# Side-chain replacements in a nanobody against a YcxB family protein

The target was a YcxB family protein from Bacillaceae: MKGVHIILHQHPYYSVRREIDHFNFEQKKIEQEHWVTLYEDRLVTEEKEYAIEQVFDLSYKMLSARYGFFYLHTTKGVTTLHIKKSPEEFIQKFRTVEKK

The starting binder was a nanobody (VHH): EVQLVESGGGLVQPGGSLRLSCAASGFTGSIIVTGWFRQAPGQEREFVALINFELGFIDYEDSAKGRFTISRDNAKNTVYLQMNSLKPEDTGVYFCAAVTDRPTGSGVDDYWGQGTQVTVSS

Folding the sequences together gives this model.
């Protein structure tokens, strides 16, 4: 039975994970790629899952052609995601499902 | 409050160099991005370079690549833009801008300096 967990759209975002090098006693920063994922009934990030009705808006700001911020406006506040390309397609798809 | 102060602008001949500084003070959160933008008379403000301190990511507009270098002094909360091989089309007011990790009501705040004039003319 397909369709229960169909991904409607995904968008990559980025964070930094810190590792401690015990041999050199240095902190290393490693960039990680994550995906914000839209389903028919929910929006999922690495850290949280939101029901569609908990997300009342999505917006973004590109500072350059290759870097910007994607904002999730939720009942729990604004979540900011670091992005490297415009999330316009994700936002358009979200608007088709937010209605009901 | 975040205060951004640009310095280092001036008049230079084509092929010359300038080093711009953006000194930040007074912020309560961490600055996560600093960028440089420029505006020529009668033109829209355009992106020049940015540095993301959390990701370690640096980006340049295409015409700046190979000529400009953005960097920071971690100890002084200062970001630099080294501009080499300057051309007349680089003329404009250069603004630094910063984004912090402290969102306001509907988004993350952008902070801007007042700008420093760069003029490249023979």
């Amino acid at each position: 039975m397909k369709g229960v967990h169909i991904i409607l759209h995904q968008h990559p975002y980025y964070s930094v994970r810190r590792e401690i090098d015990h041999f050199n006693f240095e902190q290393k920063k490693i960039e990680q790629e994550h995906w914000v994922t839209l389903y028919e009934d929910r929006l999922v990030t690495e850290e949280k899952e939101y029901a569609i009705e908990q997300v009342f808006d999505l917006s973004y700001k590109m500072l350059s052609a290759r870097y910007g911020f994607f904002y999730l406006h939720t009942t729990k506040g604004v979540t900011t995601l670091h992005i490297k390309k415009s999330p316009e397609e994700f936002i358009q798809k979200f608007r088709t499902v937010e209605k009901k | 409050e975040v205060q951004l102060v640009e310095s280092g602008g001036g008049l230079v001949q084509p092929g010359g160099s300038l080093r711009l500084s953006c000194a930040a003070s007074g912020f309560t959160g961490s600055i996560i991005v600093t960028g440089w933008f420029r505006q020529a008379p009668g033109q829209e403000r355009e992106f020049v370079a940015l540095i993301n301190f959390e990701l370690g990511f640096i980006d340049y507009e295409d015409s700046a690549k190979g000529r400009f270098t953005i960097s920071r002094d971690n100890a002084k909360n200062t970001v630099y833009l080294q501009m080499n091989s300057l051309k007349p089309e680089d003329t404009g007011v250069y603004f630094c801008a910063a984004v912090t990790d402290r969102p306001t009501g509907s988004g993350v705040d952008d902070y801007w300096g007042q700008g420093t004039q760069v003029t490249v003319s023979s």

The site lay mostly on target strands, where L63, Y67, F69 and Y71 offered hydrophobic and aromatic surface, accompanied by basic K61 and, in a loop, R66. Residues are numbered sequentially along each chain, not by an antibody scheme. Binding was never measured, and all structures and outcomes described here were computed. Each mutant was compared with its parent, the best design up to that point.

## L50E

Binder L50, in CDR2, rested against target Y67. Its replacement by glutamate was predicted to impair binding severely. The mutant could not be placed reliably on the target, but partly burying a charge beside an aromatic ring was a plausible cost.

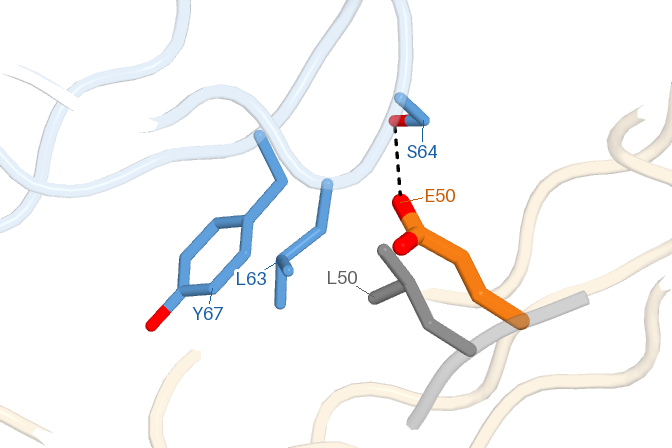
L50E near target L63, S64 and Y67, with the old side chain gray, the new one orange and target residues blue. The close-ups each come from a single predicted structure, whose polar contacts are dashed; the text counts only contacts that most of the models share.

## F57Q

Glutamine replaced binder F57, another CDR2 contact with target Y67. The mutant was expected to be a weaker binder. No dependable pose emerged, so lost hydrophobic packing remained a tentative explanation.

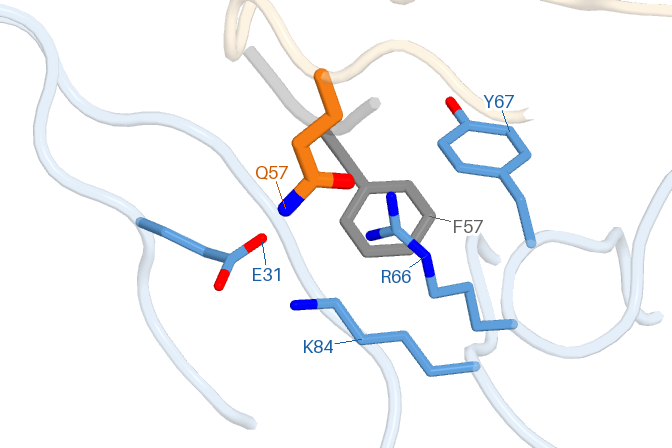
F57Q with target E31, R66, Y67 and K84.

## F57E/V108T

This mutant changed both binder F57, which lay against target Y67, and CDR3 residue V108, which touched target Y71. The pair was predicted to improve binding and became the parent. E57 formed a salt bridge with target K84, although it sat near acidic target E31. T108 kept the packing on Y71 and added a hydrogen bond to it. Either new interaction may have helped, since neither replacement was tested alone.

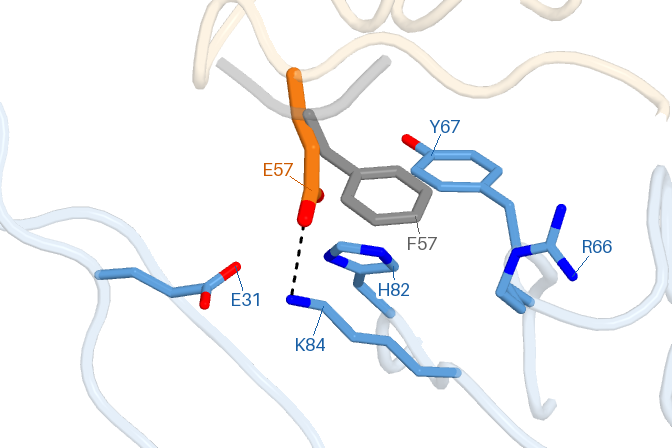
F57E with target E31, Y67, H82 and K84.

## V33Y

Binder V33, in CDR1, contacted target L63 and F69. Tyrosine here was predicted to impair binding. The ring kept both contacts and reached target Y67, but binder Y60 and D62 lost their bonds to target R66, while binder I58 gained one. The extra bulk probably disturbed the surrounding fit.

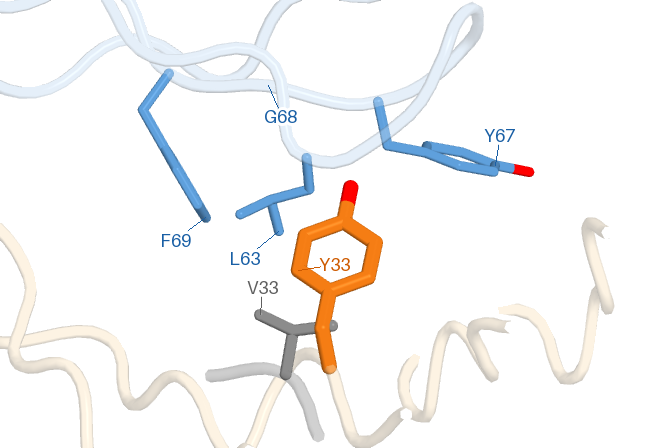
V33Y with target L63, Y67 and F69.

## L50M

Methionine replaced binder L50, which in this parent touched target L63 and Y67. Weaker binding was expected. M50 met the same two residues, so the contacts offered no explanation; branched leucine may simply have fitted better than a flexible chain.

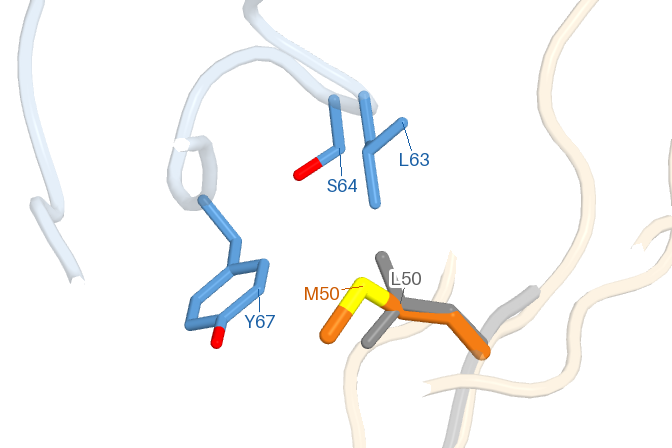
L50M with target L63, S64 and Y67.

## E57M

Binder E57, paired with target K84 but close to target E31, was changed to methionine. This was predicted to improve binding and was carried forward. M57 gave up the salt bridge and lay against target Y67. Restored nonpolar contact and relief of charge repulsion were likely reasons, consistent with the poor result for polar glutamine.

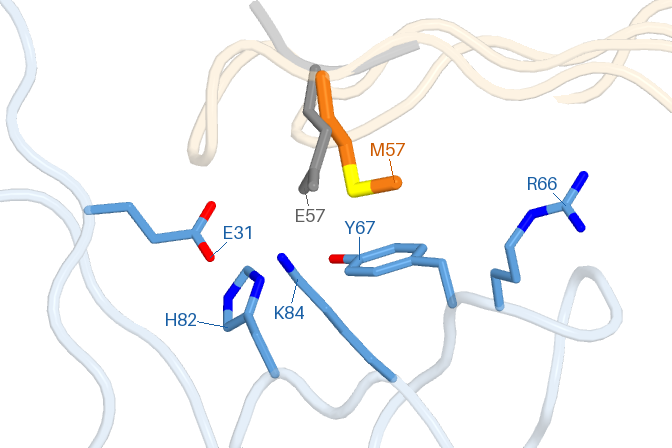
E57M with target E31, Y67 and K84.

## D110S

In CDR3, binder D110 formed a salt bridge with target K61. The serine mutant was expected to be a weaker binder. S110 still hydrogen-bonded to the lysine, but a neutral hydroxyl was probably a poor substitute for an opposing charge.

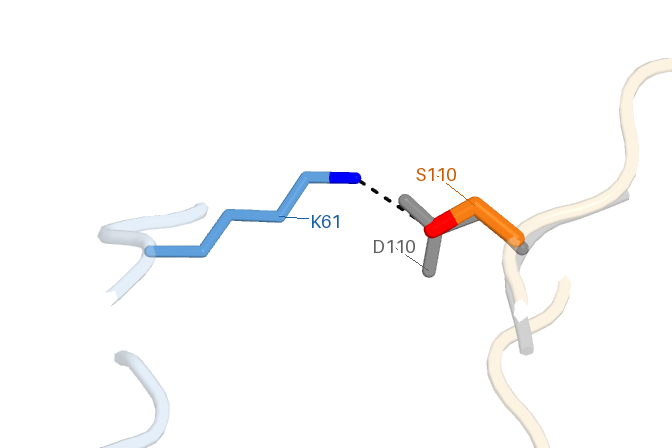
D110S with target K61.

## N52D

Binder N52, in CDR2, leaned on target Y67 and hydrogen-bonded to it. With aspartate there, the mutant was expected to be a stronger binder and became the parent. D52 kept both interactions, while binder V33, F37 and E54 gained contacts with target F69, L63 and V16, respectively, and some CDR2 contacts were lost. The carboxylate may have accepted a stronger hydrogen bond from the tyrosine hydroxyl.

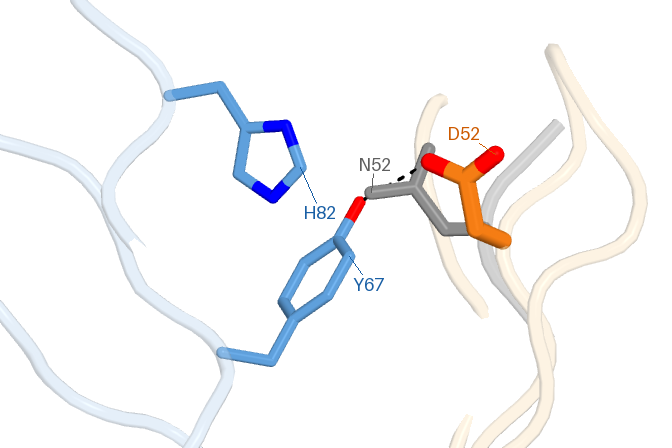
N52D with target Y67 and H82.

## I32G

Glycine replaced binder I32, a CDR1 residue lying against target F69. The mutant was expected to be a much weaker binder. G32 made no lasting contact, and the nanobody shifted on the target. The isoleucine side chain probably helped to anchor the pose.

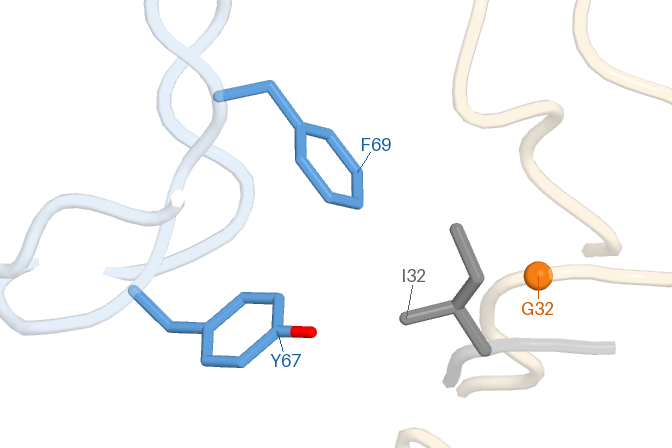
I32G with target Y67 and F69.

## V99Y

Binder V99, in CDR3, touched target L63 and F69. Its replacement by tyrosine was predicted to impair binding. Y99 retained only the L63 contact, and contacts in CDR2 rearranged, suggesting that the ring fitted poorly in the space that valine had filled.

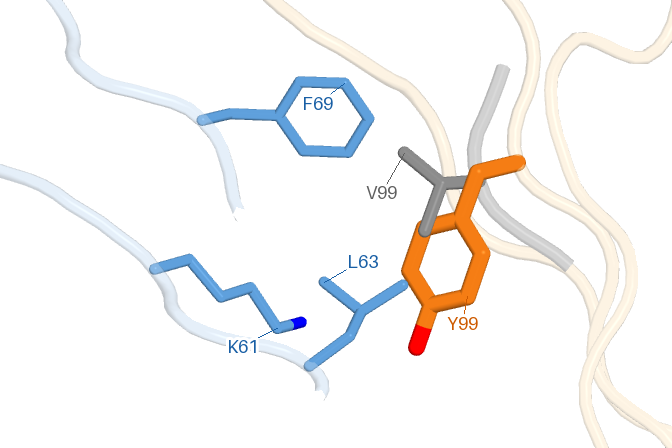
V99Y with target K61, L63 and F69.

## G105F

Binder G105, in CDR3, shared a main-chain hydrogen bond with target V78. Phenylalanine was predicted to impair binding greatly. F105 pressed against V78, but the hydrogen bond disappeared. Glycine probably allowed a close approach or a backbone conformation that the larger residue could not.

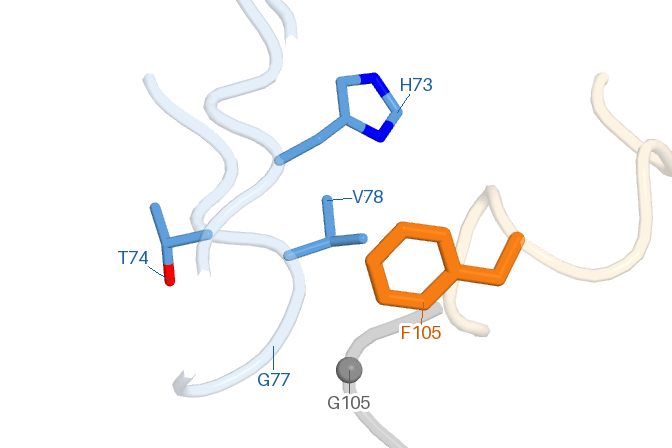
G105F with target H73, G77 and V78, the old binder superimposed on the new pose.

## S106W

Tryptophan replaced neighbouring binder S106, which only grazed target V78. Far weaker binding was expected. Despite its size, W106 merely brushed target Y71, H73 and V78, and binder E54 lost its salt bridge with target K29. The indole apparently disturbed the interface without finding a pocket.

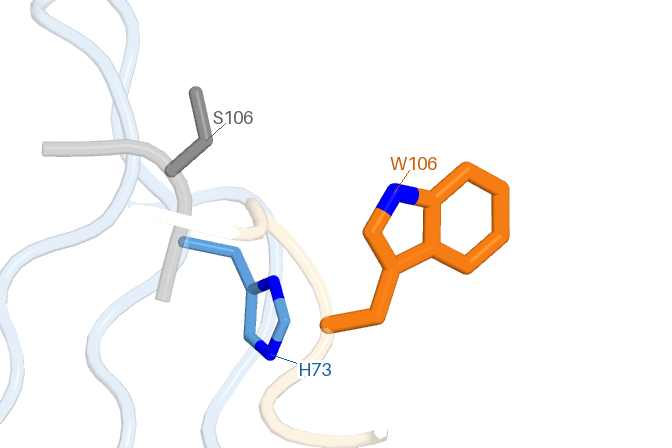
S106W with target H73, the old binder superimposed on the new pose.

## V33L

Binder V33, now in contact with target L63, Y67 and F69, was changed to leucine. This was predicted to impair binding sharply. L33 kept all three partners, but binder F37 lost target L63, and binder E54 lost its V16 packing and K29 salt bridge on the target. As with tyrosine, a larger side chain seemed to displace other parts of the interface.

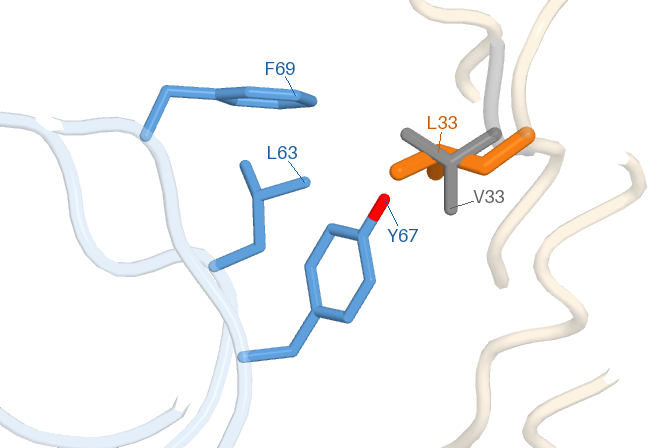
V33L with target L63, Y67 and F69.

## T100A

Alanine replaced binder T100, a CDR3 residue with no persistent target contact. The replacement was predicted to improve binding and was retained. A100 made no steady contact either, but binder S106 and G107 now hydrogen-bonded to the backbone of target V78 in place of binder G105. The effect was presumably indirect, with the smaller residue letting the loop settle differently.

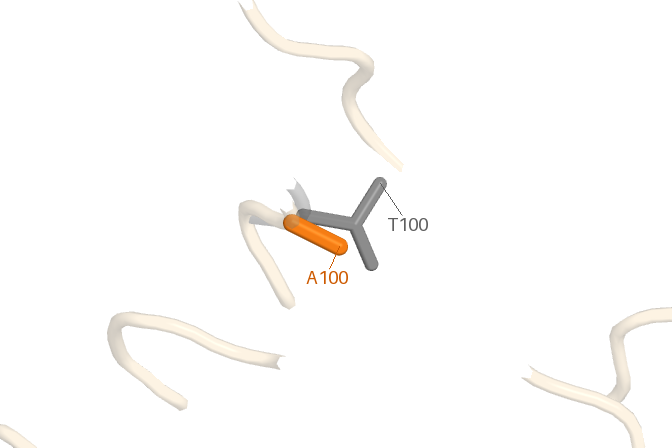
T100A, with no target residue near enough to be drawn.

## D110Y

Binder D110, which touched target K61 and paired with its charge, was changed to tyrosine. The mutant was expected to be a weaker binder. Y110 contacted target K61 and Y71 and hydrogen-bonded to the latter, but the salt bridge was gone. Together with the serine result, this suggested that charge mattered more here than added surface.

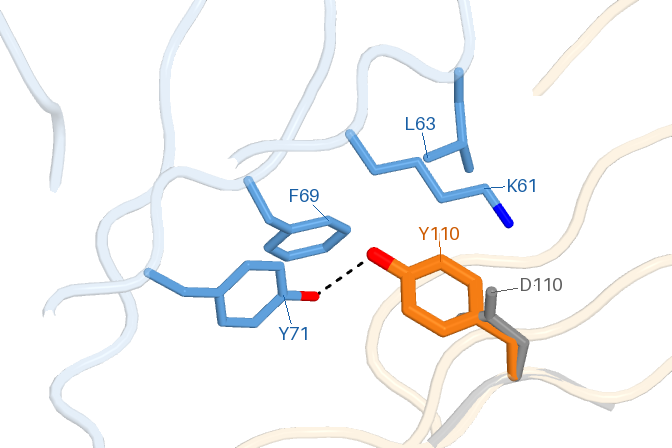
D110Y with target K61, L63, F69 and Y71.

## T108D

Binder T108 hydrogen-bonded to target Y71 and lay against both Y71 and target T80. Aspartate was predicted to impair binding. D108 kept the Y71 interactions and gained a salt bridge with target K61, but lost T80. Since binder D110 already paired with that lysine, a second carboxylate may not have repaid the cost of shedding water.

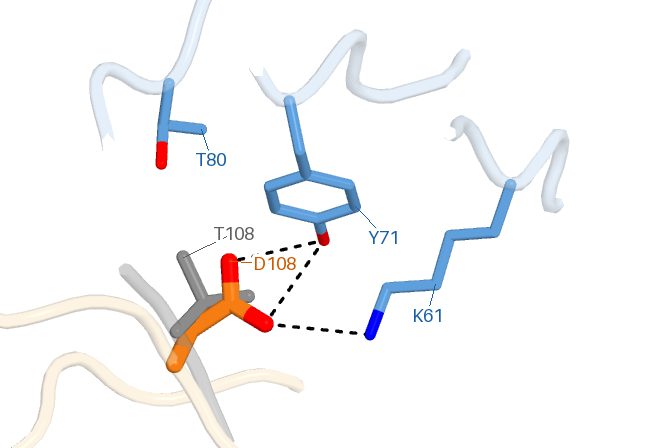
T108D with target K61, Y71 and T80.

## N52D/F57M/T100A/V108T

The best design carried these four replacements and was expected to be a far stronger binder than the start, with a confidently modelled interface.

Its sequence was: EVQLVESGGGLVQPGGSLRLSCAASGFTGSIIVTGWFRQAPGQEREFVALIDFELGMIDYEDSAKGRFTISRDNAKNTVYLQMNSLKPEDTGVYFCAAVADRPTGSGTDDYWGQGTQVTVSS

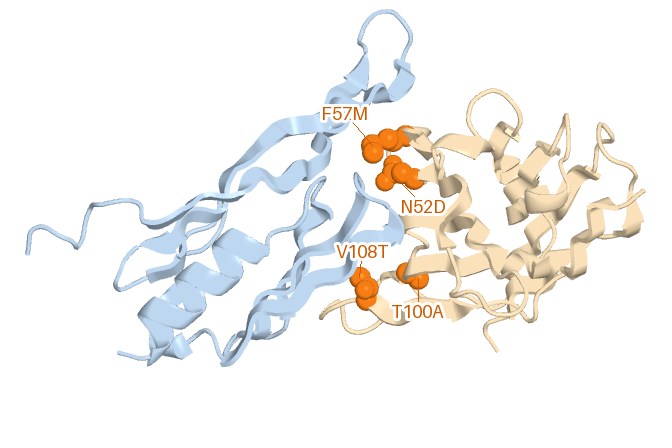
The final complex, with the target pale blue, the binder pale orange and side chains that differ from the start as orange spheres.

The predictions favored closely fitted aliphatic side chains over target L63, Y67 and F69: isoleucine at binder position 32, valine at 33 and 99, and leucine at 50. Nonpolar methionine suited position 57, although it was never compared directly with phenylalanine. Around this core, they favored binder D52 bonding to target Y67, binder T108 against target Y71 and T80, and an acidic residue at binder 110 opposite target K61. Binder E54 and D59, which were not varied, met further positive charges at target R18, K29 and R66. Small residues at binder 100, 105 and 106 appeared to let CDR3 bond to the backbone of target V78.

The changes to avoid, by these predictions, were extra bulk at binder 33, 99, 105 or 106, removal of the side chain at 32, an acid at 50 or 108, and loss of the charge at 110.